Client: The target is a DUF5615 domain-containing protein from Rhizobium rhizogenes: MKLLVDECLSPQLAQRARDAGFGESSHVTWMNKAGWKDWELKGFILEGDWTFVTINSVDFRGPRSNPGSSGEYAGVDLHAGLICFNAPDGIRRDAQLEMLDAAIQIIEEHGGEIINMLIEVTLEDDGIEAQIFSLPPQELD

The starting nanobody, numbered sequentially, is: QVQLVETGGGLVQPGGSLRLSCTASGFNFDIWNMTWYRQAPGKQRELVAVIRARSQSANYTDSVRGRFTISRDNTKNMVYLQMNSLKPEDTAVYYCNVGGLDSWGQGTQVTVSS

Here is the predicted structure of the unmutated complex.
Amino acid sequence: MKLLVDECLSPQLAQRARDAGFGESSHVTWMNKAGWKDWELKGFILEGDWTFVTINSVDFRGPRSNPGSSGEYAGVDLHAGLICFNAPDGIRRDAQLEMLDAAIQIIEEHGGEIINMLIEVTLEDDGIEAQIFSLPPQELD
Amino acid sequence: QVQLVETGGGLVQPGGSLRLSCTASGFNFDIWNMTWYRQAPGKQRELVAVIRARSQSANYTDSVRGRFTISRDNTKNMVYLQMNSLKPEDTAVYYCNVGGLDSWGQGTQVTVSS
């Protein structure tokens, strides 16, 4: 599994993912994809089997209340996982690293891969909450 | 591996008190919000209280506000639930949880009965 970190997040997240055992992890700017539009980046993500990490969550997963109803992952039947950070604007690098550590905790508990899964990581005040869902959503229970 | 061990449940009369404890391990306790849930027989698991990681501010479901107090000790990786003025409606298995992760302990039974 390899993480691709979106342009608006710190490149240190890619190094943190490498240090955590995801050695092929990278950052959009390290792949010469800086400034790419979301639909172009989605093509690169899906072709490369990247697990994508973004704070622009609505652009990729759509509204949080109805993930996959819109955004770039709408209609995507197979992907290597999407990690969405939900936090106030301008979050500091230290908070980004803590949110990534939380996502990695979920990945490890899920068996080391998150195929067709969405991880929501939320910074609420100074604490983290995180949840994992199917993407596309499944109608269960 | 996340491990959660709930203790402190028991049988108590209406109006009584209990203090629940949760011992947590296998994750960085200091960064996660912690939650108490409860599940009565035949019902869905419901939120009881949330305590935030560093500020330790707390939120409660309406049915327990003013009667229950959540607290945490980050040096011991423990979460507590002080339950006062207990009612028969508080009868349930109580679970602690880490920021919404799908990792659960065995829970601790609280029974409020005359």

Consultant: All structures and outcomes here are predictions, with no binding measurements behind them.

Client: What does Ile31Leu/Arg54His/Ser55Lys/Gly99Trp do?

Consultant: The modelled interaction gets much weaker, and no reliable pose emerges. In the starting design, Ile31 in CDR1 and Gly99 in CDR3 form backbone hydrogen bonds with the target's Ile128 and Ala130, while Arg54 in CDR2 makes a salt bridge to its Glu98. Tryptophan could crowd the backbone pairing and mostly neutral histidine could lose the bridge, but the swaps can't be separated. The start remains the reference.

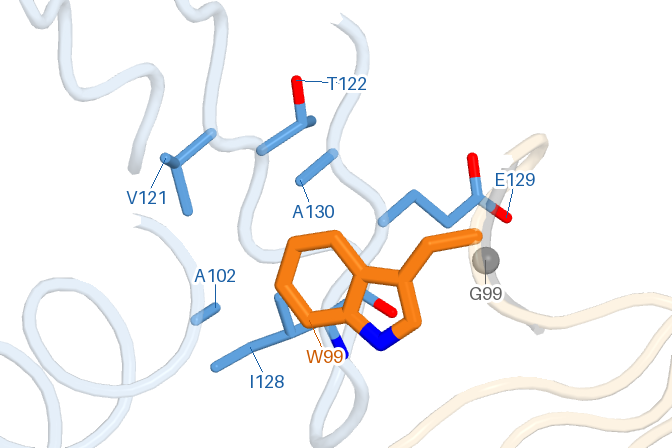
Gly99Trp, overlaid on the earlier pose near target Ile128, Glu129 and Ala130, with the old side chain gray, the new orange and the target blue. In every panel, a dashed line is a polar contact in that particular model; the text counts only contacts that most of the models share.

Client: And Gly26Asp/Ile31Val/Arg54Gly/Ser103Arg?

Consultant: Again the modelled interaction is far weaker, with the binder's placement uncertain. Glycine cannot keep Arg54's salt bridge, valine offers target Glu98 less packing surface than Ile31, and Ser103's hydrogen bond to target Glu109 is at risk. Any of these might contribute.

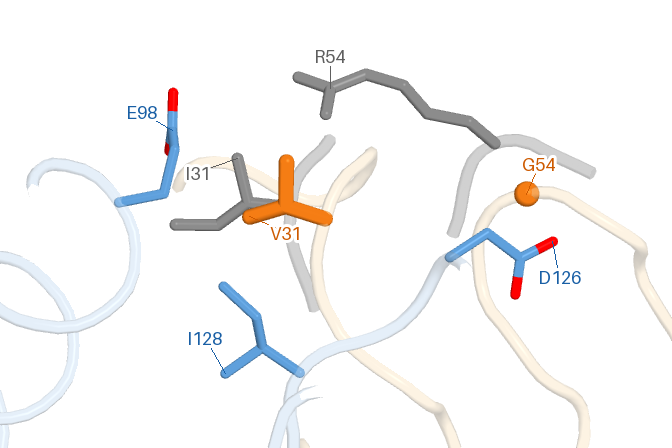
Ile31Val and Arg54Gly beside target Glu98, Asp126 and Ile128.

Client: How about Asp30Ser/Trp32Phe/Ser55Lys/Gly100His?

Consultant: That greatly weakens the modelled interaction and leaves no dependable pose. Trp32 in CDR1 lies against the target's Ala102, on a helix, and Ile128, Glu129 and Ala130, on a strand. The other three residues make little or no contact, so the smaller ring is a suspect, though this design doesn't isolate it.

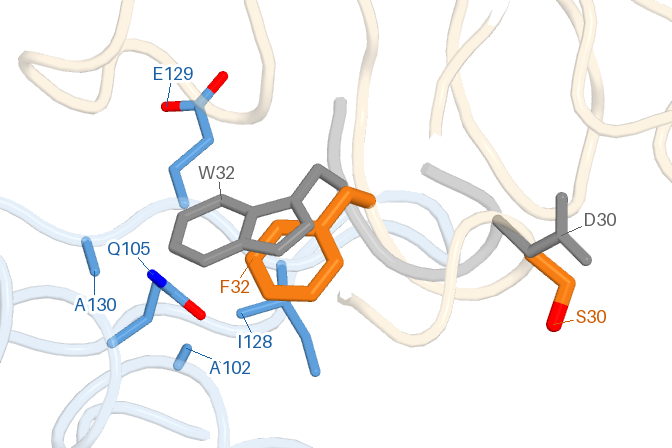
Trp32Phe and Asp30Ser, with target Ala102, Gln105, Ile128 and Ala130.

Client: What happens with Trp32Phe/Ala53Glu/Ser55Asn/Gly99Glu?

Consultant: The modelled interaction becomes much weaker, without a settled pose. Besides shrinking Trp32, this puts acids near the target's Asp126 and Glu129, so both poorer packing and charge repulsion are plausible.

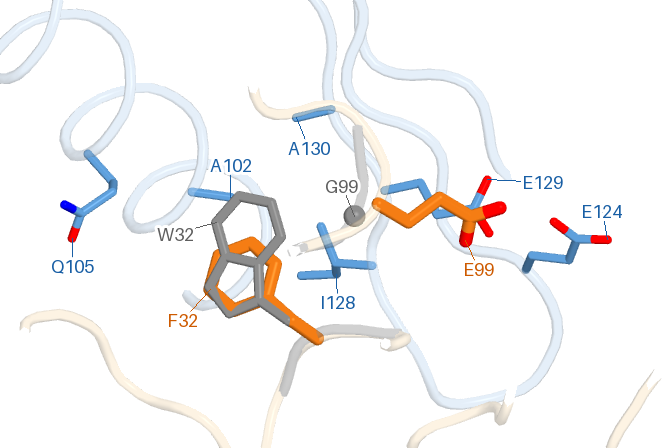
Trp32Phe and Gly99Glu overlaid on the earlier pose, with target Ala102, Glu124 and Glu129.

Client: What about Ala53Leu alone?

Consultant: It weakens the modelled interaction, and the pose becomes uncertain. Ala53 in CDR2 only grazes the target's loop at Asp126 and the neighbouring Gly127. I infer that a larger side chain fits poorly there.

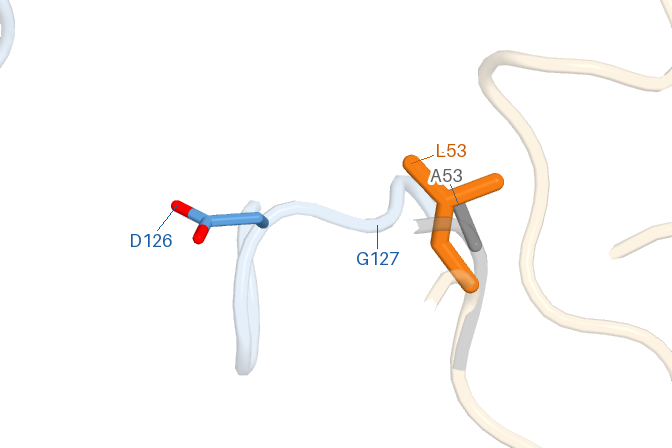
Ala53Leu next to target Asp126 and Gly127.

Client: And Trp32Arg?

Consultant: The modelled interaction weakens sharply, with no trustworthy placement. This single swap shows that Trp32 matters. Although the target face is acidic, this spot includes its nonpolar Ala102, Ile128 and Ala130, which probably suit a broad ring better than a flexible, charged chain.

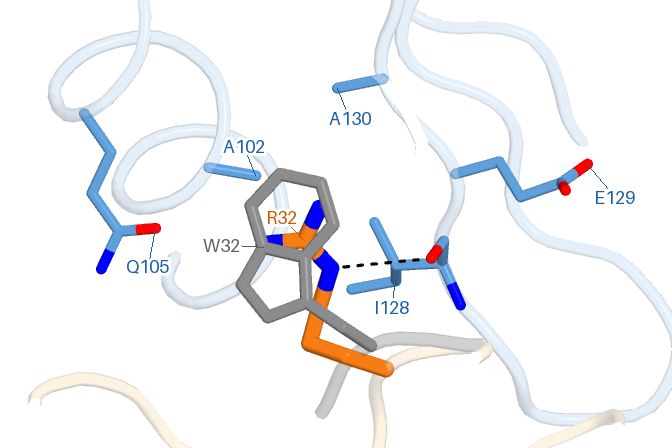
Trp32Arg among target Ala102, Ile128, Glu129 and Ala130.

Client: How does Arg52Lys/Ala53Asp/Arg54Lys/Gly99Arg fare?

Consultant: Its modelled interaction is far weaker, and the binder finds no clear pose. Lysines retain the charge with which Arg52 and Arg54 pair with target Glu124 and Glu98. That makes the acid near target Asp126 and the bulk at binder position 99 likelier causes, though neither is isolated.

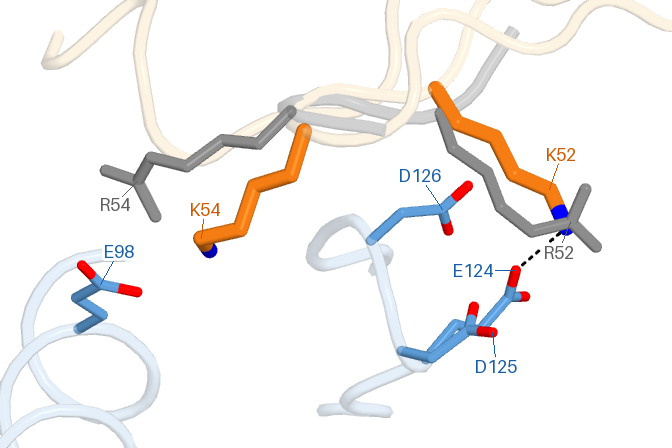
Arg54Lys and Arg52Lys with target Glu98, Glu124, Asp125 and Asp126.

Client: What does Ser57Thr do?

Consultant: The modelled interaction stays about the same. Neither residue at this CDR2 position holds a steady contact with the target. Elsewhere, Gly26 gains a backbone hydrogen bond to target Gln105 and Leu101 meets target Ala130, without evident benefit. The reference keeps serine.

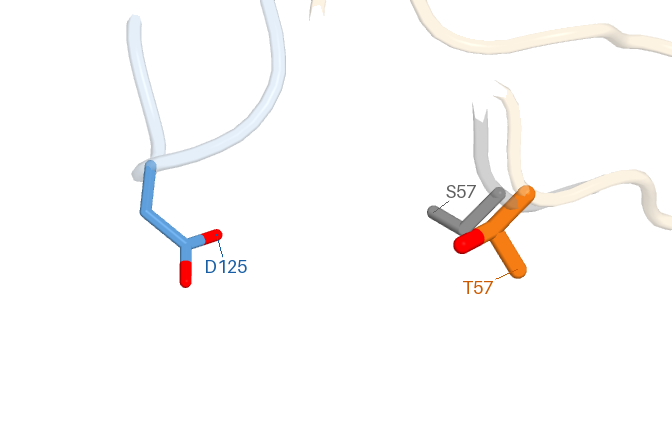
Ser57Thr shown with target Asp125.

Client: And Ile31Arg?

Consultant: A much weaker modelled interaction results, with no reliable pose. Arginine might seem a natural partner for target Glu98, but Ile31 packs against that residue while its backbone bonds to target Ile128. A long, charged side chain may disturb that close fit.

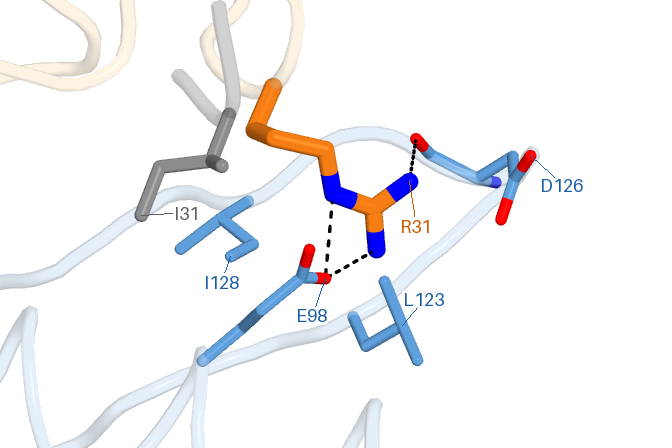
Ile31Arg near target Glu98, Leu123, Asp126 and Ile128.

Client: What about Gly100Asn?

Consultant: The modelled interaction gets weaker and the placement doubtful. Gly100 in CDR3 only brushes target Ala130, so the contacts don't explain the loss.

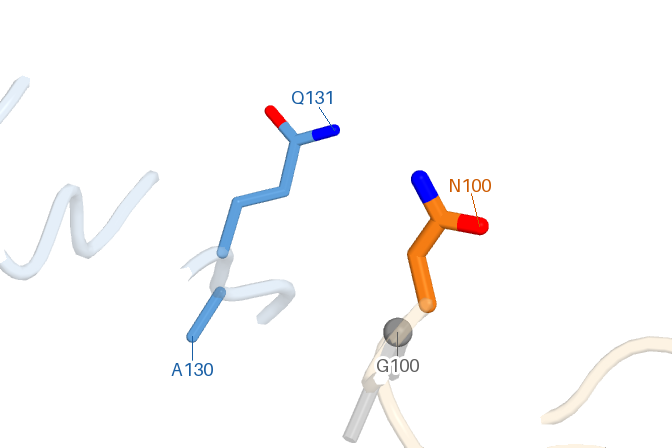
Gly100Asn beside target Ala130 and Gln131.

Client: What comes of Phe27Gln?

Consultant: The modelled interaction gets much stronger, and this becomes the reference. Phe27 in CDR1 just skims target Gln105, and glutamine makes only light contact with that residue and target Glu108. The gains lie nearby: Asn28 and Trp32 both hydrogen-bond to target Gln105, and Ile31 reaches target Ala102, although framework Val2 leaves target Glu109. Replacing the ring probably lets CDR1 settle better against the helix.

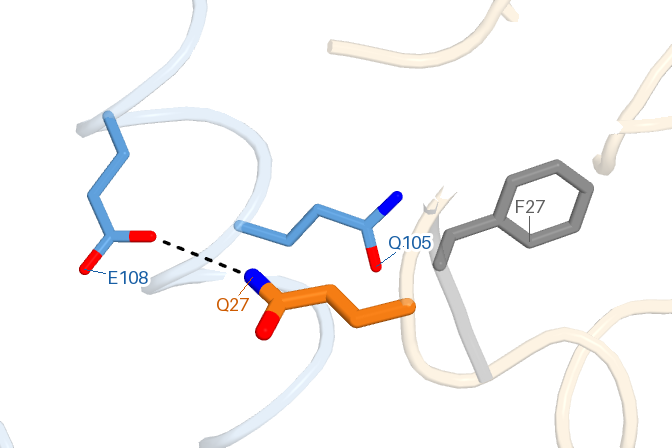
Phe27Gln with target Gln105 and Glu108.

Client: On that reference, what does Asn28Tyr/Arg52Thr/Arg54Lys/Gly100Lys do?

Consultant: It strengthens the modelled interaction, and all four swaps carry forward. Tyr28 trades a hydrogen bond to target Gln105 for packing against target Asp101. Arg52, which in the reference pairs with target Asp125, gives way to a threonine that still touches it and hydrogen-bonds to target Asp126. Lys54 keeps the bridge to target Glu98, and both it and Ala53 gain backbone hydrogen bonds to that same Asp126.

Lys100 adds packing and a salt bridge with target Glu129, and Trp32 reaches target Ile106. CDR2 appears to fit the acidic loop more closely, but no single swap can take the credit.

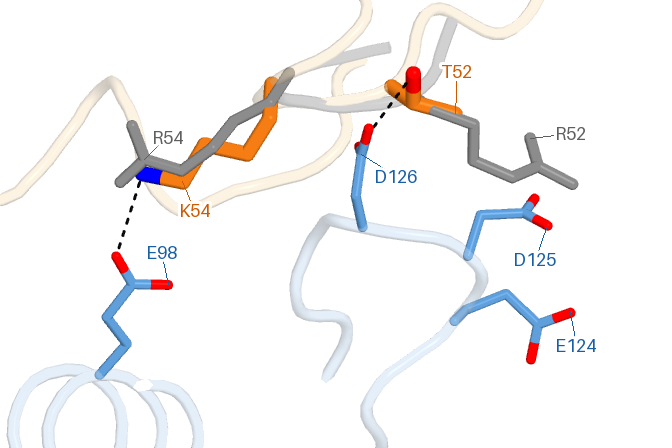
Arg52Thr and Arg54Lys with target Glu98, Glu124, Asp125 and Asp126.

Client: And Gly99Val?

Consultant: The modelled interaction is much weaker. The backbone bond to target Ala130 disappears, and valine only grazes that residue and target Gln131. Lys100 also loses its hold on target Glu129, and Ala53 its bond to target Asp126. Backbone pairing here seems to need glycine's small size or flexibility, which fits the earlier designs with larger residues at this position.

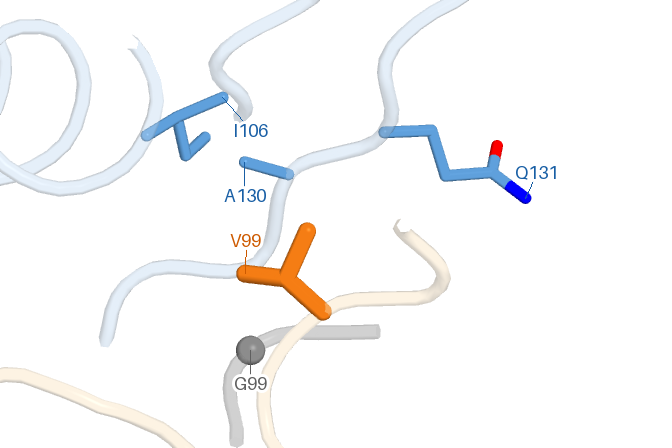
Gly99Val, with the old binder overlaid on the new pose, near target Ile106, Ala130 and Gln131.

Client: How about Asn33Phe?

Consultant: That makes the modelled interaction far weaker, with no dependable pose. Asn33 in CDR1 hydrogen-bonds to the target's Glu129 and the backbone of its Glu124, and pairs backbone to backbone with its Ile128. Phenylalanine has no side-chain hydrogen-bonding groups and is probably too bulky.

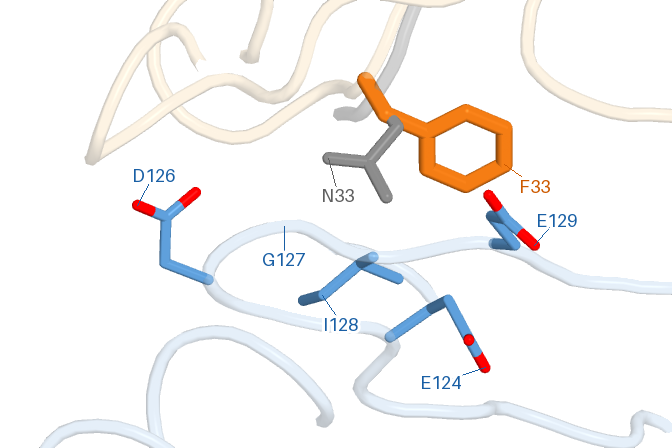
Asn33Phe overlaid on the earlier pose, with target Glu124, Gly127, Ile128 and Glu129.

Client: What happens with Trp32Asp?

Consultant: The modelled interaction weakens greatly, and the pose is unresolved. In the reference, Trp32 spans the target's Ala102, Gln105 and Ile106 on the helix and Ile128 through Ala130 on the strand. Aspartate is too short to cover that surface and brings negative charge to an acidic face.

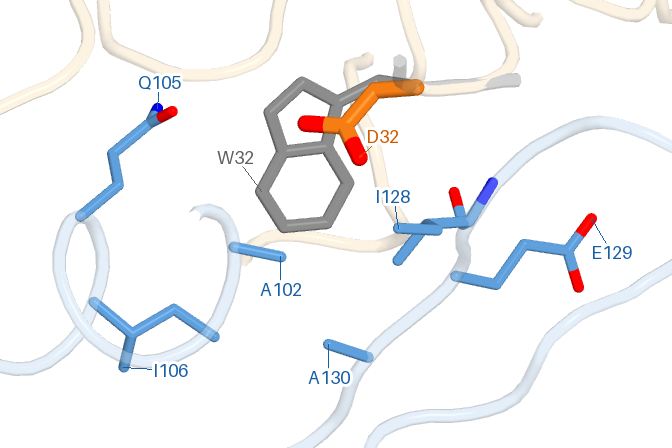
Trp32Asp overlaid on the earlier pose, with target Ala102, Gln105, Ile106 and Ile128.

Client: And Ile31Tyr/Trp32Gln/Asn33Tyr/Gly99Lys?

Consultant: Here too the modelled interaction is far weaker and the placement uncertain. All three residues that bond to the backbone of target Ile128 and Ala130 change, along with the tryptophan. Each position is sensitive when swapped alone, so several losses may combine.

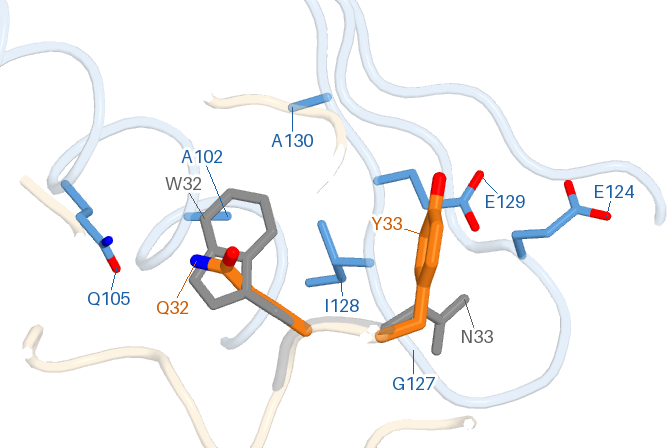
Asn33Tyr and Trp32Gln overlaid on the earlier pose, with target Gln105, Glu124, Ile128 and Glu129.

Client: What about Leu101Val?

Consultant: The modelled interaction gets weaker. Leu101 in CDR3 rests against the target's Ile106 and Ala130. Valine keeps the alanine contact and even adds a backbone bond there, but no longer reaches the isoleucine. That hydrophobic contact seems to be worth more, and leucine stays.

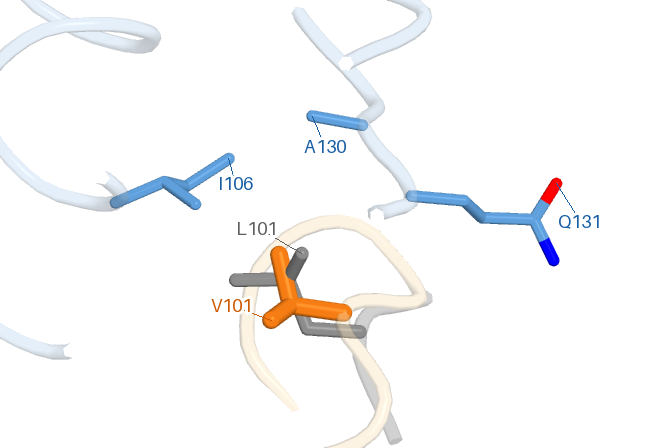
Leu101Val beside target Ile106, Ala130 and Gln131.

Client: And Tyr28Arg?

Consultant: The modelled interaction grows stronger, so this becomes the reference. Where tyrosine packs against target Asp101, arginine forms salt bridges with both it and target Glu98. These apparently outweigh the nearby positive charge of target Arg16 and the loss of Lys100's bridge to target Glu129.

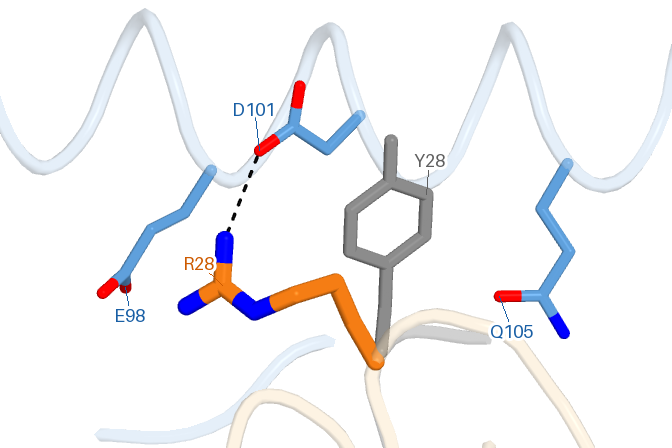
Tyr28Arg with target Glu98, Asp101 and Gln105.

Client: Which design is best overall?

Consultant: That last one, which carries Phe27Gln/Asn28Arg/Arg52Thr/Arg54Lys/Gly100Lys. Its modelled interaction is much stronger than the start's, and its interface is predicted with confidence.

Its sequence is: QVQLVETGGGLVQPGGSLRLSCTASGQRFDIWNMTWYRQAPGKQRELVAVITAKSQSANYTDSVRGRFTISRDNTKNMVYLQMNSLKPEDTAVYYCNVGKLDSWGQGTQVTVSS

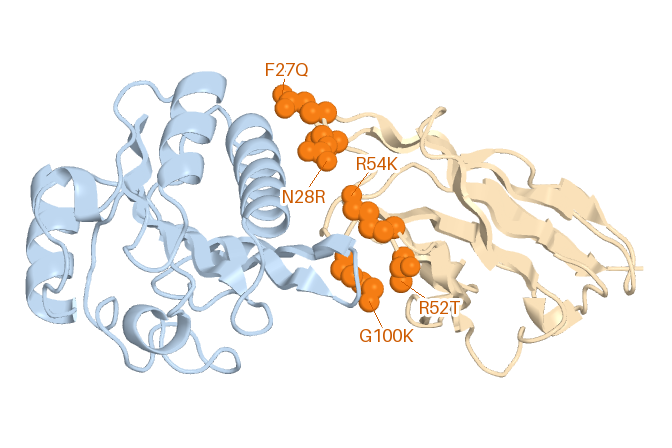
The final complex, with the target pale blue, the binder pale orange and side chains that differ from the start as orange spheres.

Client: So what does this target want from a binder?

Consultant: The predictions favor backbone pairing with the target's strand at Ile128 and Ala130, supplied by a nonpolar Ile31, a small polar Asn33 and Gly99. They favor Trp32's broad ring between helix and strand, and Leu101's reach to target Ile106. Glutamine beats phenylalanine at binder position 27, apparently by helping its neighbours fit.

Around that core, they favor positive residues at binder positions 28 and 54, facing the target's Glu98 and Asp101 pair, and hydrogen bonds from Thr52 through Ser55 to its Asp126. Thr52, Lys54 and Lys100 are supported only as part of a combination. The predictions argue against bulk at binder positions 33, 53 and 99, shortening Leu101, and charge at 31 or 32, where even a positive residue fares poorly against this acidic target.